Target, the protein component of ribonuclease P from an unclassified Nitrospirota bacterium: MTRRSVVSPRSTRSQHLLRNSAAIRLVFKEGRRVSCPLFTLLYRRNALDHTRVGVVVGKKLGGAVWRNRSKRRFRELARLSLPRLAAGLDLLIVPKRESVTEPGQTLRESWQALLARAKLLALGNTQ

Starting binder, a 112-residue nanobody: EVQLVESGGGLVQAGGSLRLSCVASGIDLDEVVVAWYRQPPGNERDWVATINEEQIYYADSVKGRFTVSRDNAKNTLYLQMNSLEPEDTATYYCWDLESDIWGQGTLVTVSS

Modelled complex:
Amino acid sequence: MTRRSVVSPRSTRSQHLLRNSAAIRLVFKEGRRVSCPLFTLLYRRNALDHTRVGVVVGKKLGGAVWRNRSKRRFRELARLSLPRLAAGLDLLIVPKRESVTEPGQTLRESWQALLARAKLLALGNTQ
Amino acid sequence: EVQLVESGGGLVQAGGSLRLSCVASGIDLDEVVVAWYRQPPGNERDWVATINEEQIYYADSVKGRFTVSRDNAKNTLYLQMNSLEPEDTATYYCWDLESDIWGQGTLVTVSS
């Protein structure tokens, strides 16, 4: 008699992180650019069924602790926006130093305003 | 006030080498995300390379031929271009992605 295991490990790996060097280079090569006072966004269509987000930082944001905090803040903003984003985007975020001290609400508002301006929100959202 | 000034462009024969410089003021280049872009005559801007604290990224078309480096004492970003081809003919710009400031560019012409 065959025994079955139905337990699948829950994956904690996020398929929504843009980490692959080749994919990042393609965003630099082909991506459109939009900017606001808090960050610059590069973006392109990918060939996947999902959106990926990467963050590129410089030392001007601060030491390693501050740079990692900035990466977490922008990754969280992008993650929370995924249900409203158009599918199949590669997003590359370059934080500006002005974002380091910005309150979270202002950063979220700037993020959402920039997505709307660049027309990156999904069509056909429920009403 | 951030300013970027490129220099070192000129006329060179195919197979030759050239070194471009981008001198910055108002920022420290070793602390920001900086890129080289180029605009071929009559064409759109084309990405060449990006450098930050952790990595240097190169476009496939220049990988192995071009090298980015910095001289922090002179606050200067370099682009060493070897094995130049006529397709490398363009105005070359440096760009500080954090301040969204571009230099005015330096022209490179590669003759066959």

The site is a mostly basic surface of helices, strands and loops. The nanobody's CDR2 and framework meet the target's helix around Arg25 and Phe28, CDR1 lies by Lys59 and Lys60, and CDR3 reaches the strands bearing Arg33, Thr40 and Val94. Numbering runs sequentially along each chain, without an antibody scheme.

All structures and binding effects here are computed and would need experiments to confirm. Each candidate carries mutations in the nanobody and is compared with the template, the best design so far.

## Candidate 1

Do E31D, I56T and D100N improve or worsen binding?

Result: They worsen predicted binding, so the starting design stays the template. The shorter Asp31 keeps its hold on the target's Lys60 but loses the backbone hydrogen bond and packing with Lys59. Asn100 gives up faint contacts with the target's Arg33 and Ser35, while position 56 makes no lasting contact either way. No single mutation can be blamed.

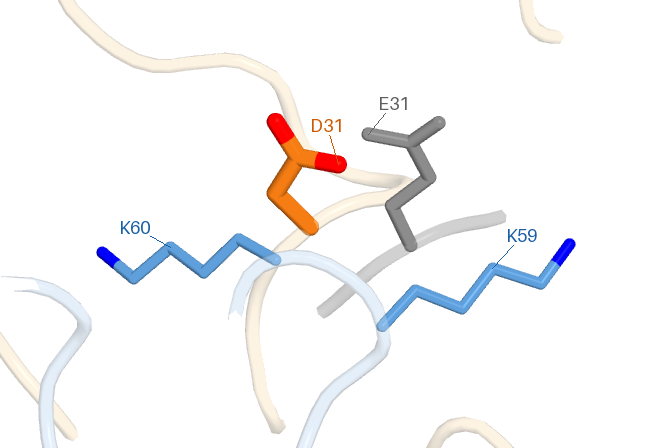
E31D beside the target's Lys59 and Lys60, with the old side chain gray, the new one orange and target residues blue. Each close-up shows one of several predicted models, with close polar atoms joined by dashes; the text follows the consensus of the predictions, so the two can differ.

## Candidate 2

Does V32S weaken or strengthen binding?

Result: It strengthens predicted binding and becomes the template. Like valine, Ser32 in CDR1 rests against the target's Lys60. That lysine gains a salt bridge to the binder's Asp96 but no longer packs against Glu31, and the binder's Asp30 loses its bridge to Lys59. A small polar side chain may let Lys60 settle more favorably.

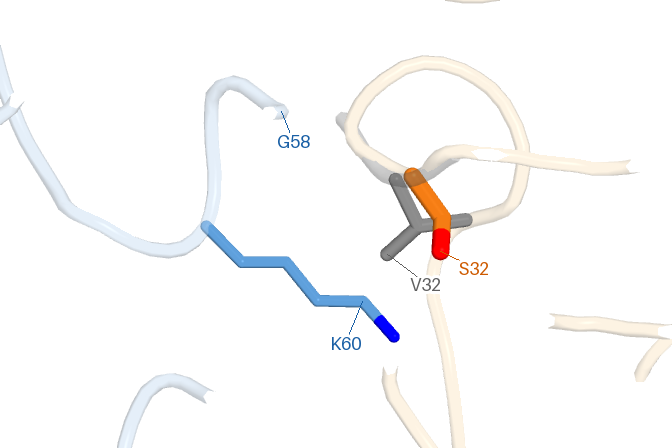
V32S with the target's Gly58 and Lys60.

## Candidate 3

Would E53D, Y57R and E98Y disrupt binding?

Result: Yes, predicted binding is severely disrupted, and the candidate is dropped. It cannot be placed reliably, so its contacts are unknown. In the template, Tyr57 covers the target's Ile24, Arg25 and Phe28, Glu53 touches Lys59, and Glu98 meets Gly58 and Lys60. Adding an arginine and removing an acid plausibly suit this basic surface poorly.

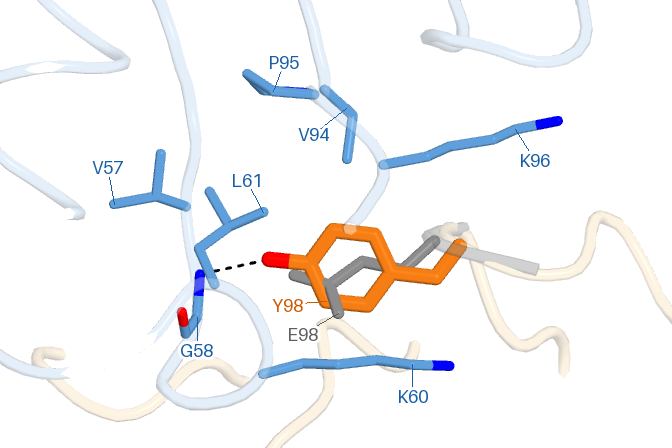
E98Y among the target's Val57, Gly58, Lys60 and Val94 to Lys96.

## Candidate 4

How does the T50R, Y57P variant bind compared with the template?

Result: It is predicted to bind far more weakly and is discarded. No dependable pose emerges. The binder's Thr50 and Tyr57 both lie against the target's Phe28 in the template. A long, charged arginine may not fit there, and proline removes the aromatic ring while constraining the CDR2 backbone.

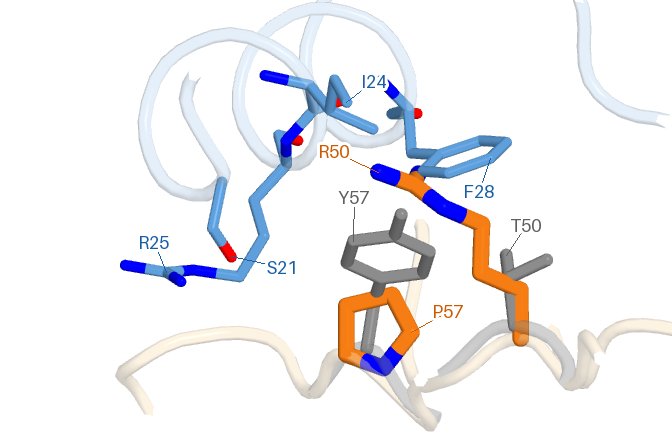
Y57P and T50R, laid onto the template's pose, near the target's Ser21, Ile24, Arg25 and Phe28.

## Candidate 5

Does the Y57N, Y58N variant lose or gain affinity?

Result: It loses predicted affinity, and the template stands. Asn57 only grazes the target's Ser21 and Arg25, giving up the tyrosine's packing with Ile24 and Phe28. Position 58 just brushes Arg25 before and after, so the lost ring at 57 is the likelier cause.

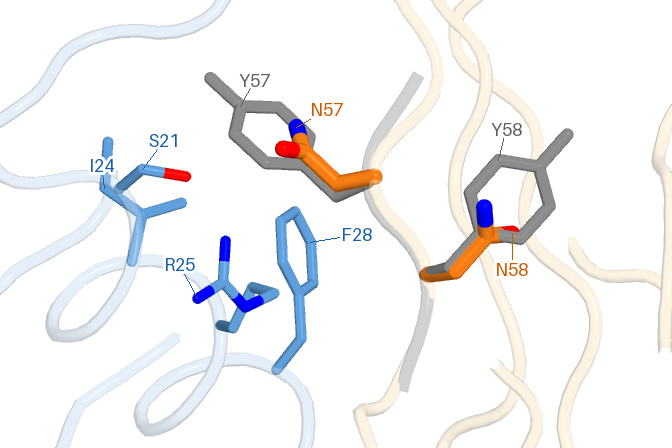
Y57N and Y58N facing the target's Ser21, Ile24, Arg25 and Phe28.

## Candidate 6

Would the D96E, D100N variant bind less well than the template?

Result: Yes, far less well by prediction, so neither mutation is kept. In CDR3, Glu96 preserves the salt bridge to the target's Lys60. Neutral Asn100 loses the bridge to Arg33 and merely skims Ser35, Thr40 and Lys96. The lost charge may contribute, though the longer side chain at 96 could also strain the loop.

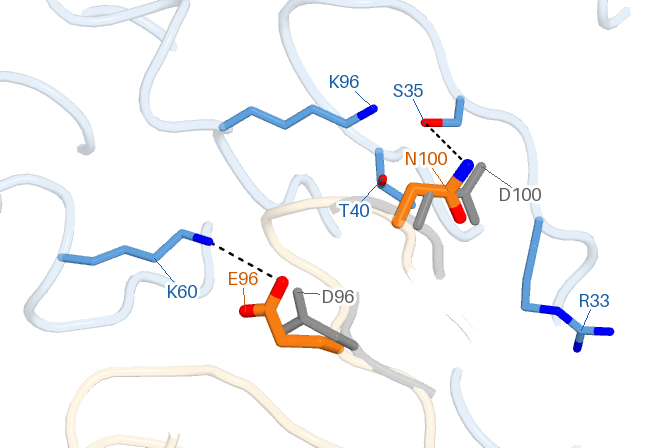
D100N and D96E with the target's Arg33, Ser35, Thr40, Lys60 and Lys96.

## Candidate 7

Do T50P, E54R and L97V improve or worsen binding?

Result: They greatly worsen predicted binding and are dropped. With no trustworthy pose, only the old contacts offer clues. Arg54 reverses a charge that paired with the target's Lys71, Pro50 may distort the strand beside the target's Phe28, and Val97 shortens a side chain that met the target's Val94.

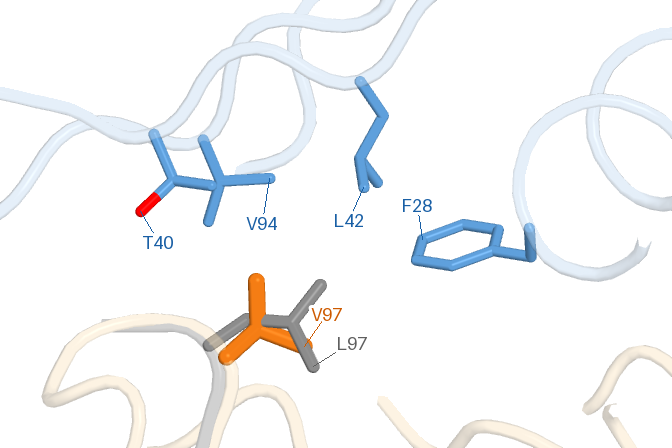
L97V near the target's Phe28, Thr40, Leu42 and Val94.

## Candidate 8

Do S32T, Y57N and S99T weaken or strengthen binding?

Result: They sharply weaken predicted binding, leaving the template unchanged. Thr32 still meets the target's Lys60, and Thr99 gains only glancing contacts with Lys60 and Lys96. Asn57 keeps the target's Arg25 but again loses Ile24 and Phe28, while the binder's Val33 shifts from Val94 to Val57. The repeated loss suggests that asparagine is too small and polar for position 57.

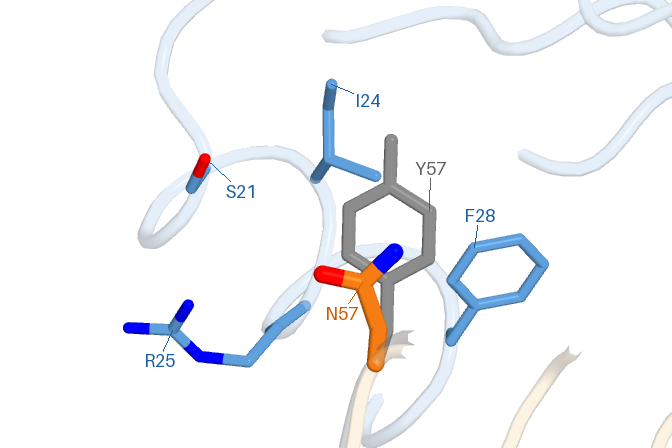
Y57N against the target's Ser21, Ile24, Arg25 and Phe28.

## Candidate 9

Would Y57W, E98Y and S99W disrupt binding?

Result: Yes, severely in the prediction, and none is retained. Trp57 keeps the tyrosine's contacts and adds the target's Val56. Tyr98 spreads over Lys60, Leu61, Pro95 and Lys96 but loses the hydrogen bond to Gly58, and Trp99 finds no stable partner. The binder's Glu54 and Asp96 lose their salt bridges to Lys71 and Lys60. Extra aromatic packing apparently fails to repay the lost polar interactions.

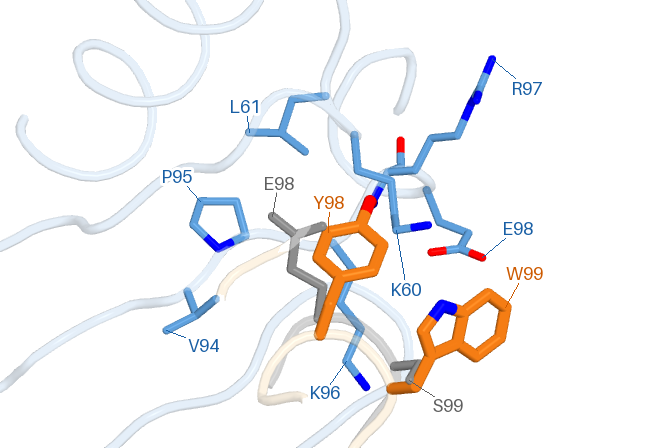
E98Y and S99W near the target's Lys60, Leu61 and Val94 to Arg97.

## Candidate 10

How does the N52D, Y57D, L97F variant bind compared with the template?

Result: It is modelled as binding far more weakly and is set aside. Its position on the target is uncertain. The acids replace residues that lay against largely nonpolar surface, Asn52 at the target's Val56 and Tyr57 at Ile24 and Phe28, where burying charge would be costly. Phe97 may also crowd the target's Val94.

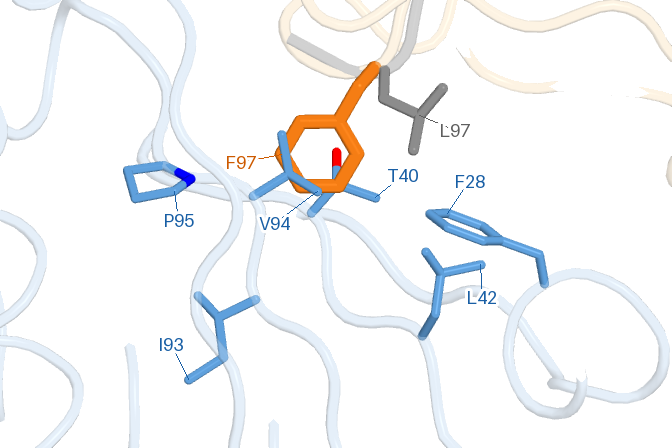
L97F, laid onto the template's pose, near the target's Phe28, Thr40, Leu42 and Val94.

## Candidate 11

Does the E31N, N52R variant lose or gain affinity?

Result: It loses a great deal of predicted affinity and is not kept. No convincing complex is obtained. Asn31 removes an acid beside the target's Lys59 and Lys60, and Arg52 puts a large positive group where asparagine touched Val56. Both charge and crowding could be responsible.

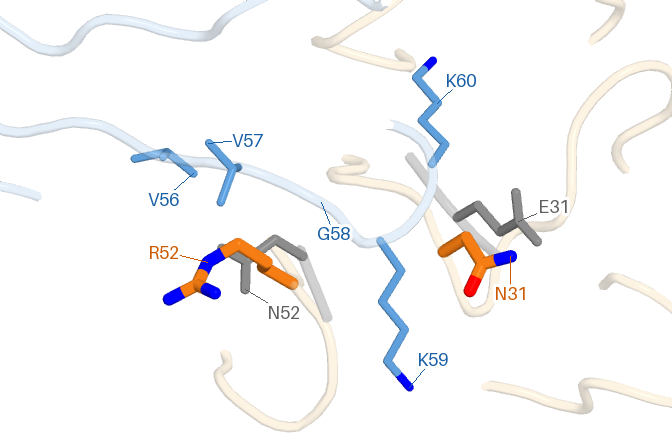
E31N and N52R along the target's Val56 to Lys60.

## Candidate 12

Would the D96Q, E98D variant bind less well than the template?

Result: No, it is predicted to bind about as well, and the template stays. Gln96 loses the salt bridge to the target's Lys60, and Asp98 withdraws from Gly58 and Lys60. The binder's Glu31 may compensate by packing against Lys60 and pairing with the target's Arg97. The bridge from position 96 therefore looks replaceable.

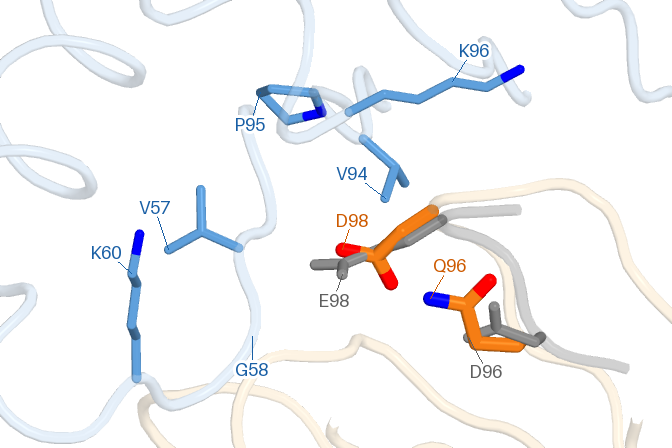
E98D and D96Q with the target's Gly58, Lys60 and Val94 to Lys96.

## Candidate 13

Do S32A, L97I and E98Y improve or worsen binding?

Result: They worsen predicted binding drastically and are dropped. The model offers no reliable pose to explain why. Ala32 removes a hydroxyl beside the target's Lys60, and Ile97 reshapes the side chain against Val94. Tyr98, which replaces an acid near Lys60, recurs from candidates 3 and 9 and is a suspect, though never tested alone.

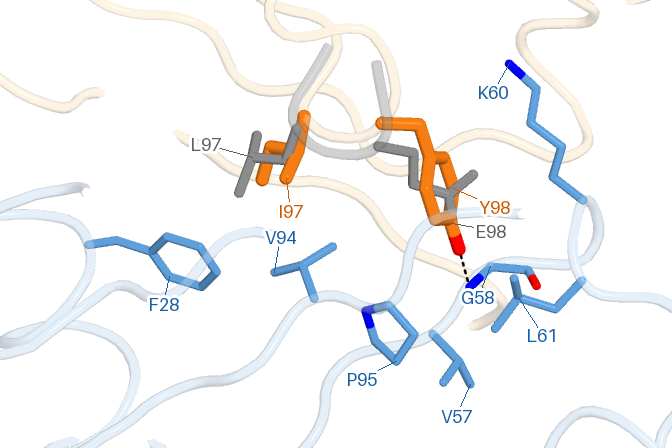
E98Y and L97I near the target's Phe28, Gly58, Lys60 and Val94.

## Candidate 14

Do T50V and E98D weaken or strengthen binding?

Result: They weaken predicted binding, so the template holds. Val50 still touches the target's Phe28, but the binder's Tyr57 slips from Phe28 toward Ser21. Asp98 stays by Lys60 without the hydrogen bond to Gly58. The binder's Glu54 also loses its bridge to Lys71, and a new hydrogen bond from Ser32 to Lys60 seems insufficient to offset these losses.

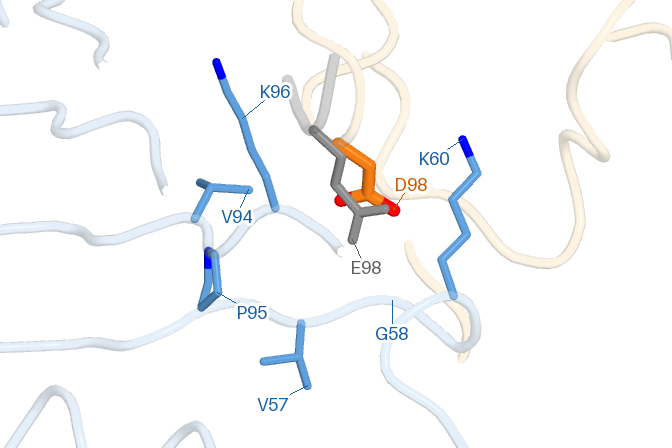
E98D beside the target's Val57, Gly58, Lys60 and Lys96.

## Candidate 15

Would N52T and E53D disrupt binding?

Result: No, they enhance predicted binding and form the new template. In CDR2, Thr52 keeps the contact with the target's Val56. Where Glu53 only lay against Lys59, Asp53 nestles along Val57 to Lys59, makes a backbone hydrogen bond with Val57 and forms a salt bridge with Arg67. The shorter acid seems to fit more closely, although Thr52 may help position it. E53D also appeared in candidate 3, suggesting that its companions there were the problem.

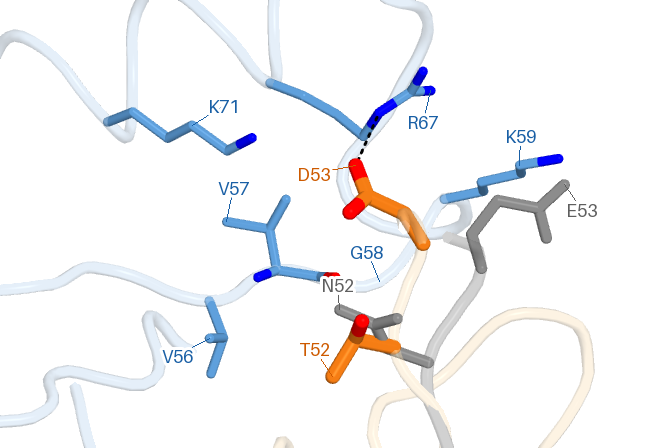
E53D and N52T with the target's Val56 to Lys59, Arg67 and Lys71.

## Candidate 16

How does the D100A variant bind compared with the template?

Result: It is predicted to bind more weakly, so Asp100 stays. Alanine can form neither the salt bridge to the target's Arg33 nor the hydrogen bond to Ser35, and CDR1 contacts with Lys59 and Lys60 also rearrange. This lone mutation indicates that the polar side chain at 100 contributes.

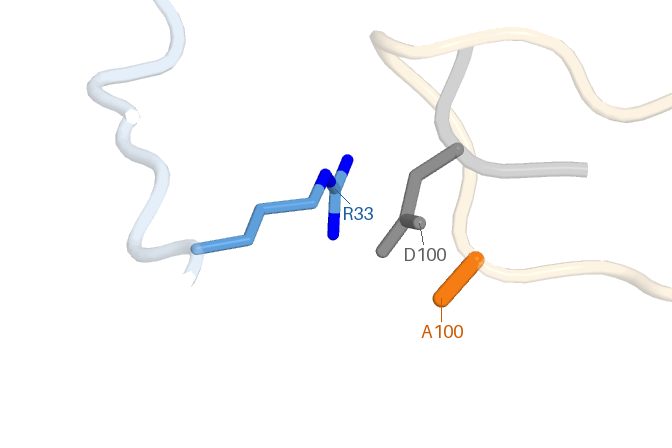
D100A beside the target's Arg33, with the old binder laid onto the new pose.

## Candidate 17

Does the D28T, L97I, S99D variant lose or gain affinity?

Result: It gains predicted affinity and becomes the template. Ile97 keeps the backbone hydrogen bond to the target's Thr40 and the contact with Val94, and adds packing against Phe28 and Thr40. Asp99 forms a salt bridge with Lys60, where serine had no regular partner. These gains plausibly outweigh the hydrogen bonds lost between the binder's position 28 and Lys60, and between its Glu98 and Gly58. The credit cannot be divided among the mutations.

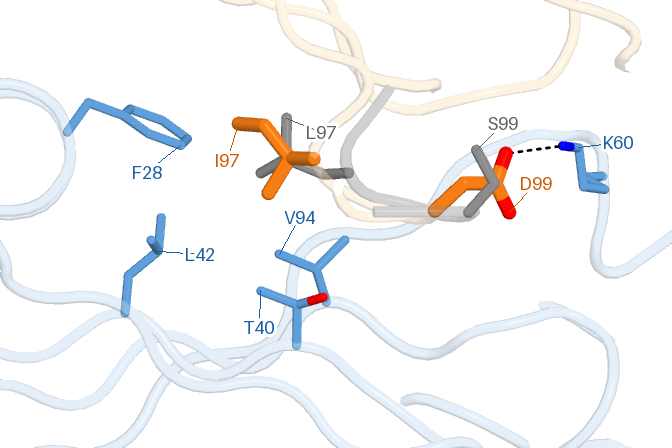
L97I and S99D with the target's Phe28, Thr40, Leu42, Lys60 and Val94.

## Candidate 18

Would the E31D, D100N variant bind less well than the template?

Result: No, about as well by prediction, and the template is retained. Asp31 keeps the backbone hydrogen bonds with the target's Lys59 and Lys60, losing only the packing against Lys60. Position 100 rests on Ser35 before and after, with no salt bridge to lose in this template's model. Both mutations were in candidate 1, so that loss may reflect I56T or the different template.

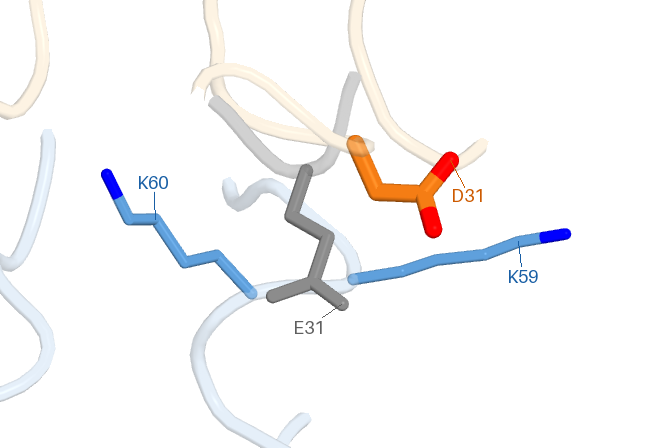
E31D next to the target's Lys59 and Lys60.

## Candidate 19

Do L29I and D30S improve or worsen binding?

Result: They improve predicted binding and are carried forward. Neither CDR1 position makes lasting contact with the target before or after, so contacts do not explain the gain. An effect on loop shape is possible.

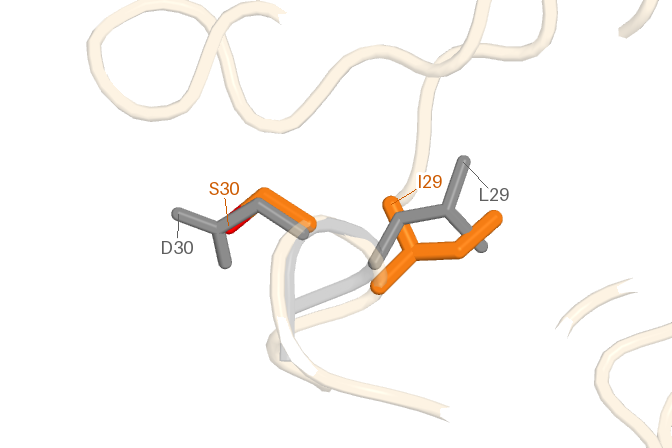
D30S and L29I, with no target residue close enough to be drawn.

## What the predictions favor

Candidate 19 is the best design overall, predicted to bind far better than the start, with a confidently modelled interface. It carries D28T, L29I, D30S, V32S, N52T, E53D, L97I and S99D.

Final sequence: EVQLVESGGGLVQAGGSLRLSCVASGITISESVVAWYRQPPGNERDWVATITDEQIYYADSVKGRFTVSRDNAKNTLYLQMNSLEPEDTATYYCWDIEDDIWGQGTLVTVSS

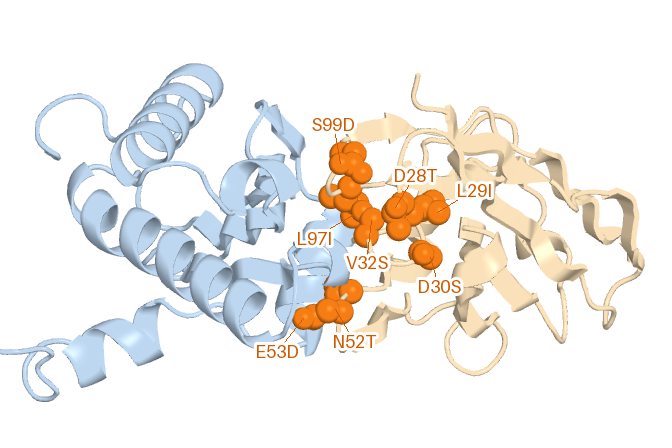
The final complex, with the target pale blue, the binder pale orange and side chains that differ from the start as orange spheres.

The predictions favor close packing over the target's nonpolar patches. The binder's Trp47, Thr50, Tyr57 and Ile97 surround the target's Phe28, while Val33 and Thr52 meet Val56, and Val33 and Ile97 meet Val94. Position 57 seems to need a broad ring, and every candidate replacing its tyrosine fares worse, though always alongside other mutations. Position 97 suits a branched aliphatic side chain, and position 32 a small serine.

Around this core, the predictions favor well-placed acids: the binder's Asp46 pairs with the target's Lys29, Asp53 with Arg67, Asp99 with Lys60 and Asp100 with Arg33, though asparagine at 100 is tolerated in a late template. Backbone hydrogen bonds from binder positions 31, 53 and 97 anchor the loops.

They disfavor candidates that add arginine or proline to CDR2, put acids against the nonpolar patches, add bulky aromatics at positions 97 to 99, or cut Asp100 back to alanine. Most of these warnings come from combined mutations, so they are less certain for any one position.